# Side-chain replacements in a nanobody directed at a Lactobacillus DDE-type integrase

The target is a DDE-type integrase/transposase/recombinase from Lactobacillus, represented by this sequence: VGKVADNLLQQHFDEERPYHVLHTDITEYALTNGKKVYISPVADEASLEIPACTASYSPDMELVLGMLDELETKLPAYSHPVIHSDQGSQYQSPTYQARLKEMELVQSMS

The starting nanobody, numbered sequentially and not by an antibody scheme, is: QVQLVESGGGLVQPGGSLRLSCAASGFPIILYHLYWVRQAPGKGPEWLSHMVPIAGLTKYTDSVKGRFTISRDNAKNTLYLQMNSLKPDDTAVYYCVAGDFVNMEPLYWGQGTQVTVSS

Predicted starting complex, target first:
Amino acid sequence: VGKVADNLLQQHFDEERPYHVLHTDITEYALTNGKKVYISPVADEASLEIPACTASYSPDMELVLGMLDELETKLPAYSHPVIHSDQGSQYQSPTYQARLKEMELVQSMS
Amino acid sequence: QVQLVESGGGLVQPGGSLRLSCAASGFPIILYHLYWVRQAPGKGPEWLSHMVPIAGLTKYTDSVKGRFTISRDNAKNTLYLQMNSLKPDDTAVYYCVAGDFVNMEPLYWGQGTQVTVSS
């Protein structure tokens, strides 16, 4: 179990500037063949678009790190958005948090 | 096949509350952008609320912000609109809409449910 980040959004979920506040979560979805797919999108609060999304048969760190890699290709230069999630174990991972620091993203958790 | 069915509309007094339901079949609502849209007589459609797939981030138009709440029950595959502090100006047919995961474009619309706010 990793470190829980502060909730930076508790009063304001109405950001209007693109790439300032991002939201992420993981869900599973059962395919018709019985296999489960895990899906990790990140959504931009201002536009409600999803600039990055990964899917995997395994809810491992590659799922969320792959999403961050895709997000990095979309971020404006010198952007430092807040990325908000629940307190899921993937988001508490030192590996995830190190990647956020490398990308200069600010973590927020519910 | 693919279907959205709204229910829960009706006649209510000003200041009252209603909860609209939108039962989806043929697709999992967690993977779709979800909207509530209303159309009053003689007016164009008004897009009231939007819920993002998976993460569930929500936004509201100013006319309903603070009074209406969009929510989703993924186990029941059902979208809801809780409407509080209703006003005569809220009288309209209310539709649920499901939009494409990637580009948000509306794909599926329900048949609508009438809400009438009158004393």
């Amino acid at each position: 179990v990793g470190k829980v980040a502060d909730n930076l959004l508790q009063q304001h979920f109405d950001e209007e500037r693109p790439y300032h506040v991002l939201h992420t979560d993981i869900t599973e979805y059962a395919l018709t063949n019985g296999k489960k797919v895990y899906i990790s999108p990140v959504a931009d609060e201002a536009s409600l678009e999803i600039p990055a999304c990964t899917a995997s048969y395994s809810p491992d760190m590659e799922l969320v790190l792959g999403m961050l890699d895709e997000l990095e290709t979309k971020l404006p230069a010198y952007s430092h958005p807040v990325i908000h999630s629940d307190q899921g174990s993937q988001y508490q991972s030192p590996t995830y948090q190190a990647r956020l620091k490398e990308m200069e993203l600010v973590q927020s958790m519910s | 096949q693919v279907q959205l069915v709204e229910s829960g509309g009706g006649l209510v007094q000003p200041g009252g509350s209603l909860r609209l339901s939108c039962a989806a079949s043929g697709f999992p609502i967690i993977l779709y952008h979800l909207y509530w849209v209303r159309q009053a007589p003689g007016k164009g459609p008004e897009w009231l609320s939007h819920m993002v797939p998976i993460a569930g981030l929500t936004k509201y138009t100013d006319s309903v912000k603070g009074r209406f709440t969009i929510s989703r029950d993924n186990a029941k595959n059902t979208l809801y609109l809780q409407m509080n502090s209703l006003k005569p100006d809220d009288t309209a047919v209310y539709y649920c809409v499901a939009g494409d995961f990637v580009n948000m474009e509306p794909l599926y619309w329900g048949q609508g449910t009438q809400v009438t706010v009158s004393s």

Every structure and effect described here comes from a computed prediction of the complex, not from measurement.

## CDR2 and the target strands

The replacement A55L pushes predicted binding sharply upward. The original alanine, in CDR2 of the binder, only grazes target H23 and D25, whereas leucine lies against target H23, T24, D25, P41, V42 and A43. The larger nonpolar side chain probably fills space over these strands that a methyl group leaves empty. The gain comes despite lost contacts between binder I30, I54 and L57 and target T27, D25 and E45, respectively. This variant becomes the parent sequence, the best design so far and the basis for further replacements.

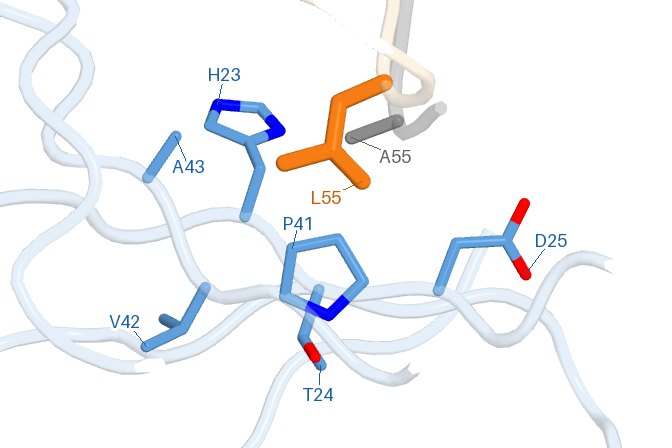
A55L beside target H23, T24, D25, P41, V42 and A43, with the old side chain in gray, the new one in orange and target residues in blue. Dashes in these pictures mark polar contacts in a single prediction; the text counts only contacts that most of the models share.

## The target loop around L48

For H50F/M104L, the computed verdict is neutral for binding. Phenylalanine at binder position 50 in CDR2 keeps the contact with target L48 and reaches the helical residues L8 and H12. In CDR3, leucine settles against target L48 and E49, which methionine only brushes. Binder L57 loses target L48, however, and the added contacts bring no evident net benefit. The parent sequence is retained.

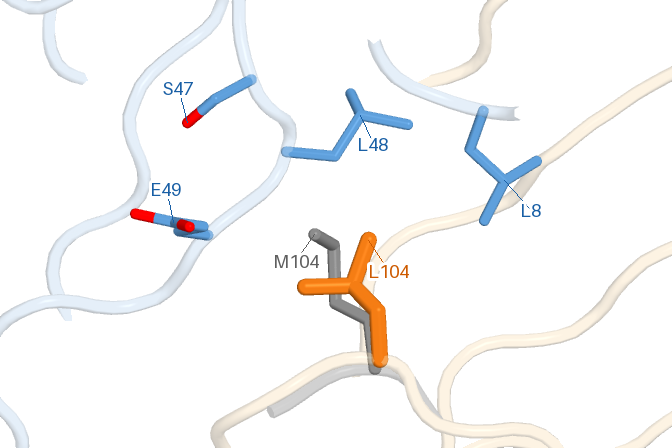
M104L near target L8, S47, L48 and E49, with the old binder superimposed on the new pose.

With L57Y/K59H, modelled binding deteriorates severely. In the parent sequence, CDR2 residue L57 touches target H23 and L48, while K59 lies along target A46 and L48 and hydrogen-bonds to the backbone of E15 and E45. The variant cannot be placed reliably on the target, so its contacts offer no explanation, and it is set aside.

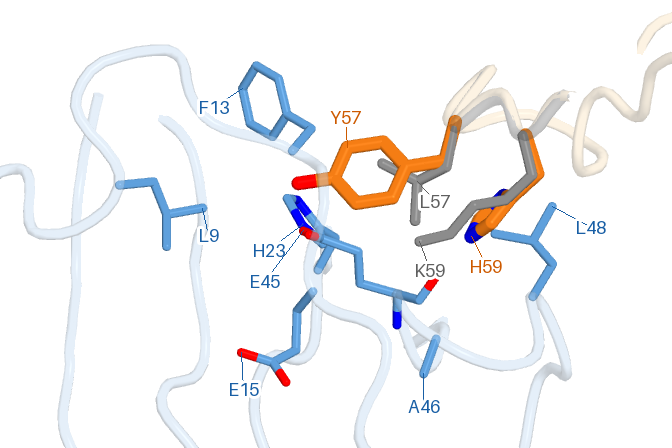
L57Y/K59H superimposed on the earlier design's pose, near target F13, E15, H23, E45, A46 and L48.

Introducing H50I/V52N increases the predicted affinity. Isoleucine at binder position 50 keeps target L48 and adds F13. Valine at position 52 makes nonpolar contacts with target L48 and I50; asparagine gives up the latter but hydrogen-bonds to the L48 backbone. The binder also shifts, bringing its framework residue W47 against target H12 and F13. Pairing a nonpolar contact with a backbone hydrogen bond plausibly suits this region, although neither replacement can be credited alone. Both join A55L in the parent sequence.

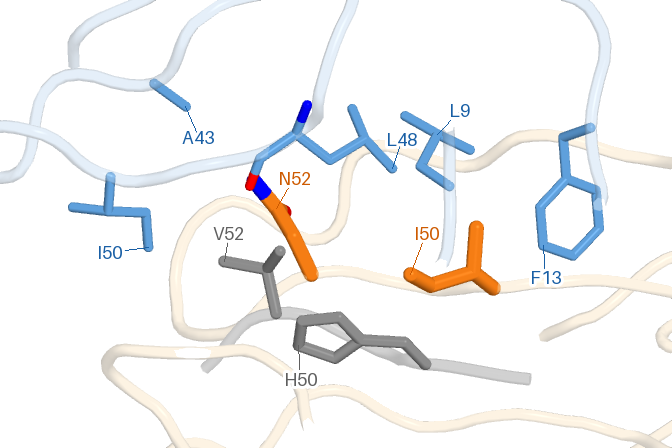
H50I/V52N among target L9, F13, A43, L48 and I50.

The T58V/K59L variant is expected to bind much more weakly than the parent sequence. Binder position 58 stays at the fringe of target L48 with either side chain. Lysine 59 contacts target L9, A46 and L48 and forms a salt bridge with E16, whereas leucine touches H12 and L48 and has no charge to offer. The pose moves, and binder W47 and I50 both lose target F13. The missing salt bridge is a likely contributor, and the pair is not kept.

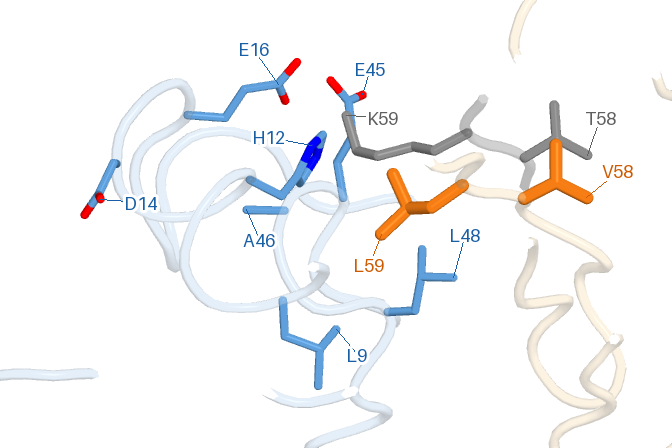
T58V/K59L with target L9, H12, E16, E45, A46 and L48.

## CDR1 and the edges of the site

For P28L/H33Y, the predicted change in binding is an increase. Both CDR1 positions start with only marginal contact. Leucine now rests against target Y29, and tyrosine both leans on target L48 and hydrogen-bonds to its backbone, while binder N52 loses its packing against that residue. The longer side chains appear to close gaps, though their separate contributions are unresolved. The parent sequence now carries P28L/H33Y/H50I/V52N/A55L.

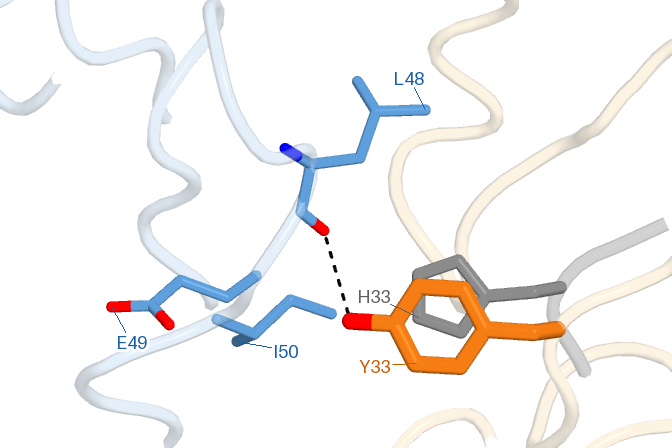
H33Y beside target L48, E49 and I50.

The pair L28F/E105H moves predicted binding essentially nowhere. Phenylalanine at binder position 28 only skims target Y29, which leucine contacts more fully. In CDR3, glutamate 105 has no lasting partner on the target, and histidine makes only a glancing approach to target L8. These peripheral changes may be individually small or may offset each other. The parent sequence stands.

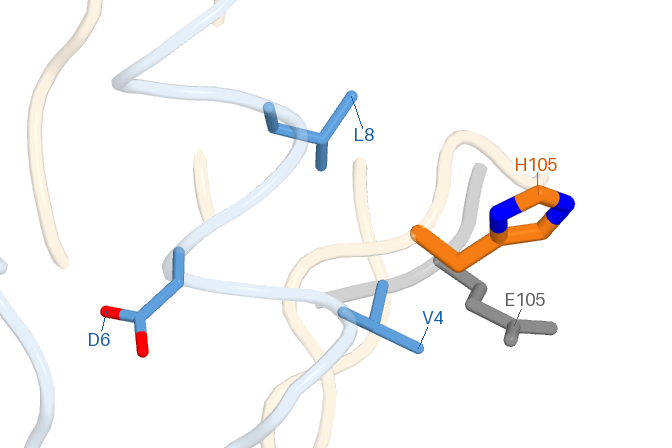
E105H near target V4, D6 and L8.

## The strand surface around target P41

For L55K/K59S, the computed verdict is strongly destabilizing for binding. Binder L55 ordinarily covers target D25, P41 and A43, and K59 supplies the salt bridge to target E16 and a hydrogen bond to the E45 backbone. No dependable pose emerges for the variant, which is dropped. Burying a charge at position 55 and removing one at 59 could both be costly, but this is an inference from the parent structure.

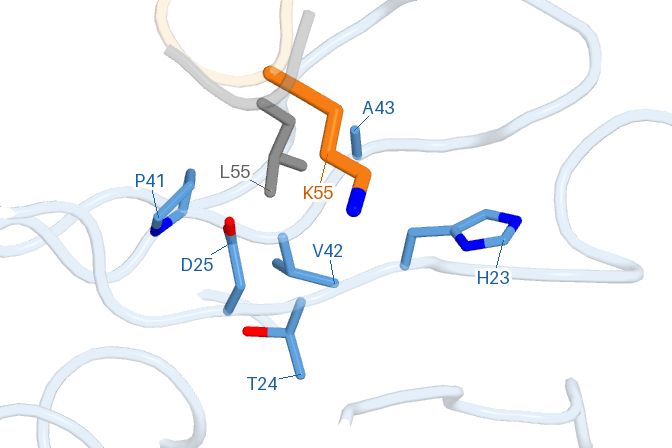
L55K with target H23, T24, D25, P41, V42 and A43.

With L55G alone, modelled binding deteriorates relative to the parent sequence. Lacking a side chain, glycine scarcely reaches target D25, T27 and P41 and loses A43. Binder I54 also parts from target T27, and binder F101 from target C53. The result supports a space-filling role for leucine, which is retained, although added backbone flexibility may also matter.

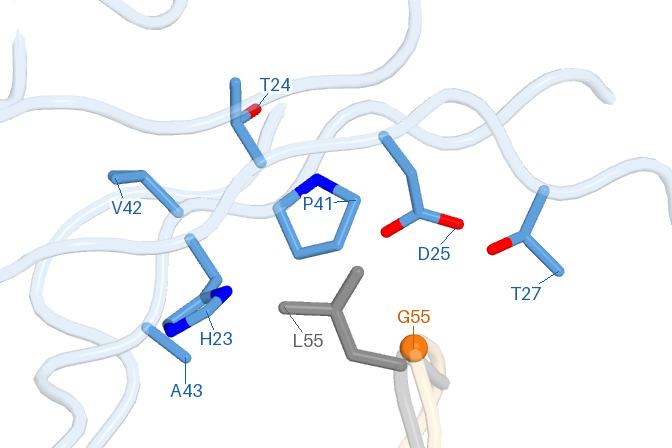
L55G facing target H23, D25, T27, P41 and A43.

Introducing I54T/L55H greatly decreases the predicted affinity. Isoleucine 54 of the binder spans target T27, I39 and P41, but the smaller threonine keeps only P41. Histidine 55 makes extensive contact, including hydrogen bonds to target D25 and to the backbone of H23 and P41. These bonds may fail to repay the cost of stripping water from polar groups and losing nonpolar contact. Neither replacement is carried forward.

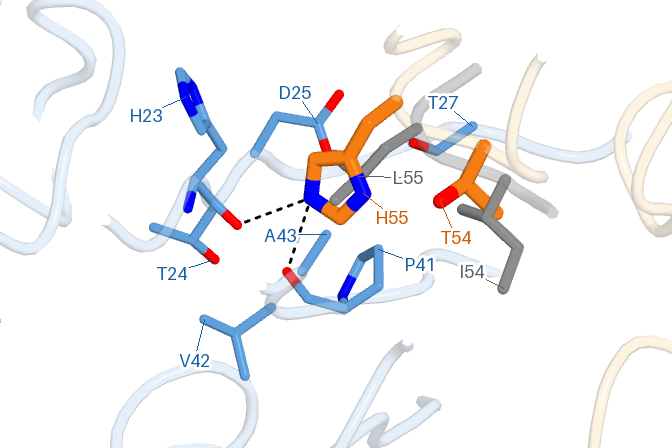
I54T/L55H with target H23, D25, T27, P41 and A43.

## Target L48, E16 and the neighbouring strands

The Y33W/Y35R variant is expected to bind more weakly than the parent sequence. Tryptophan at binder position 33 contacts target L48 and E49 but lacks the tyrosine's hydrogen bond to the L48 backbone. Position 35, also in CDR1, has no persistent target contact before or after. The pose shifts, and binder I50 loses target F13 and L48. Either the lost bond or an indirect effect of arginine could be responsible, and both tyrosines stay.

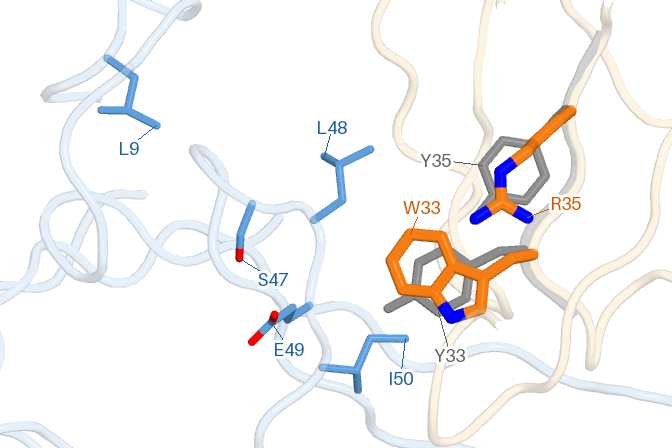
Y33W/Y35R near target L9, S47, L48, E49 and I50.

For K59M, the predicted change in binding is a decrease. Methionine resembles lysine in length and keeps contact with target F13 and L48, trading A46 for L9. It forms neither the salt bridge to target E16 nor the hydrogen bond to the E45 backbone. Because the replacement is made alone, it points more directly to the value of the charged amino group, and lysine is kept.

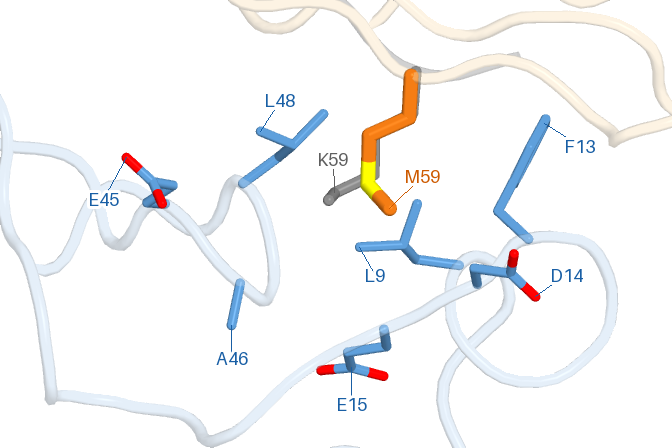
K59M among target L9, F13, E45, A46 and L48.

The pair L55R/P106I drives predicted binding steeply downward. Binder P106, in CDR3, has no stable target contact in the parent sequence, whereas L55 sits against target D25, P41 and A43. The variant yields no trustworthy pose from which to read a cause, and is not adopted. Arginine may be too long and polar for this site despite the nearby aspartate, but removing the proline could also alter CDR3.

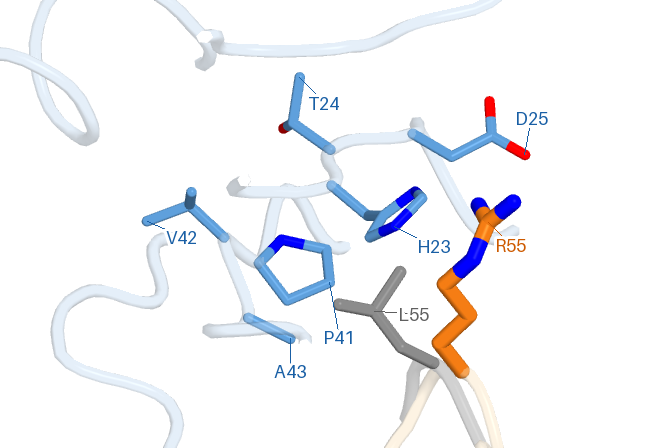
L55R with target H23, T24, D25, P41, V42 and A43.

## The patch at target I50 and C53

For P53Y/F101P, the computed verdict is a large destabilization of binding. Tyrosine at CDR2 position 53 preserves the proline's contact with target I50. In CDR3, phenylalanine 101 covers target I50 and C53, and proline there holds neither. Uncovering this hydrophobic patch is a plausible cause, although exchanging prolines may also reshape both loops. The parent sequence is unchanged.

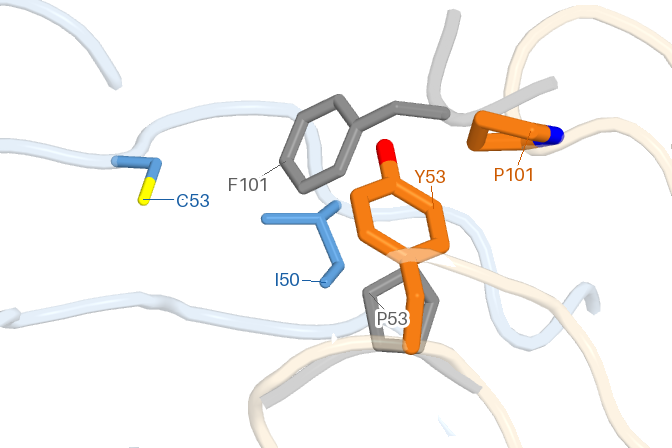
P53Y/F101P beside target I50 and C53.

With Y33M/P53I, modelled binding deteriorates markedly. Methionine at binder position 33 still touches target L48 but loses the backbone hydrogen bond, and isoleucine at 53 does not maintain the contact with target I50. Binder I54 and F101 also lose target T27 and C53, respectively. Proline may help hold CDR2 in shape, though its effect cannot be separated from that of the tyrosine. This variant is also discarded.

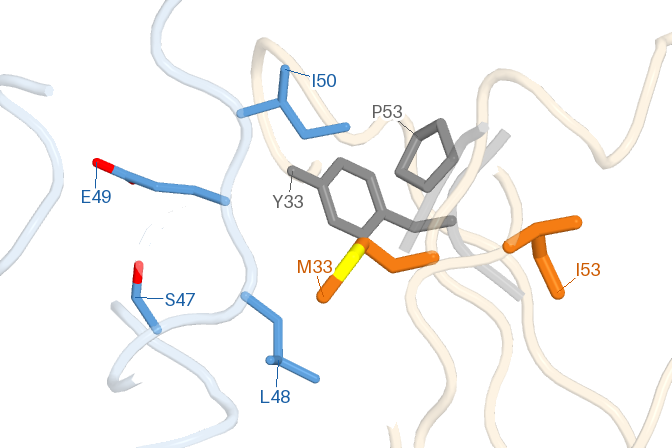
Y33M/P53I with target S47, L48, E49 and I50.

## CDR2 near target H23 and A43

Introducing L55I decreases the predicted affinity. Isoleucine keeps target P41 and A43 and adds V42, but loses D25. Since the two side chains are equal in size and similarly hydrophobic, shape is the likely distinction: branching next to the backbone seems to fit this surface less well. Leucine remains in the parent sequence.

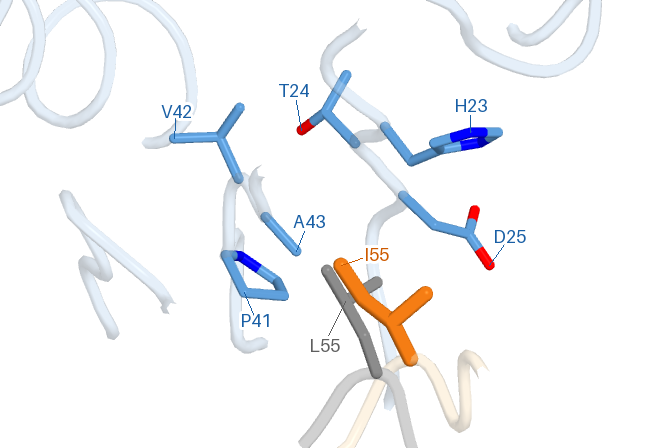
L55I against target H23, T24, D25, P41, V42 and A43.

The N52Q/L57W variant is expected to bind far more weakly than the parent sequence. Glutamine retains the hydrogen bond to the target L48 backbone and adds contact with target I50. Tryptophan keeps target H23 but loses L48, and binder L55 parts from target A43. The extra bulk may disturb the seating of CDR2, though neither replacement is isolated, and neither is kept.

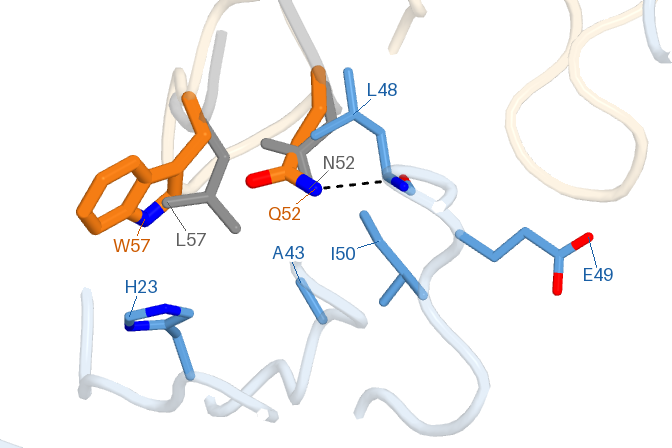
N52Q/L57W near target H23, A43, L48, E49 and I50.

## The interface as a whole

The best design overall carries P28L/H33Y/H50I/V52N/A55L. Its interface is modelled with confidence, and its predicted binding is far stronger than that of the starting nanobody.

Its sequence is: QVQLVESGGGLVQPGGSLRLSCAASGFLIILYYLYWVRQAPGKGPEWLSIMNPILGLTKYTDSVKGRFTISRDNAKNTLYLQMNSLKPDDTAVYYCVAGDFVNMEPLYWGQGTQVTVSS

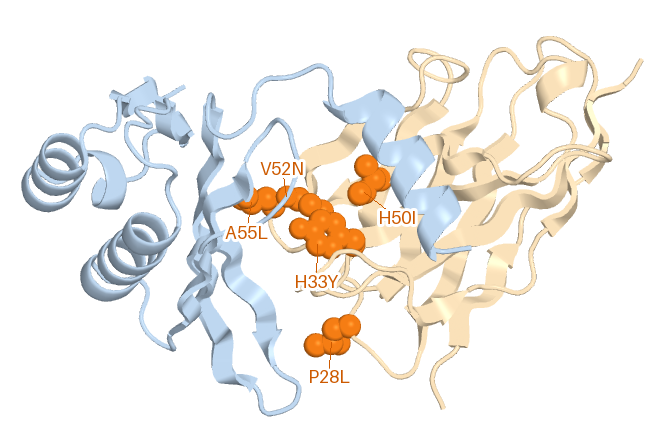
The final complex, with the target in pale blue, the binder in pale orange and side chains that differ from the start as orange spheres.

The predictions favor an interface carried mainly by CDR2, with the clearest evidence at binder positions 55 and 59. Leucine at 55, over target D25, P41 and A43, is preferred to alanine, glycine or isoleucine. Lysine at 59 combines nonpolar contact with a charge that pairs with target E16, and is preferred to methionine.

The remaining preferences rest on paired replacements and are less certain. They favor hydrogen-bond partners for the target L48 backbone, supplied by binder Y33 and N52, with aliphatic residues at binder positions 50 and 57 around the same leucine. Nonpolar contacts complete the site: binder I54 on target T27, I39 and P41, binder P53 on target I50, binder F101 on target I50 and C53, and binder L28 on target Y29.

The predictions argue against charged or polar residues at binder position 55, loss of the charge at 59 or the tyrosine at 33, joint enlargement of 52 and 57, and removal of the nonpolar contacts at 53, 54 and 101. Additional contacts alone do not ensure better predicted binding; the favored side chains match the shape and polarity of the surface they face.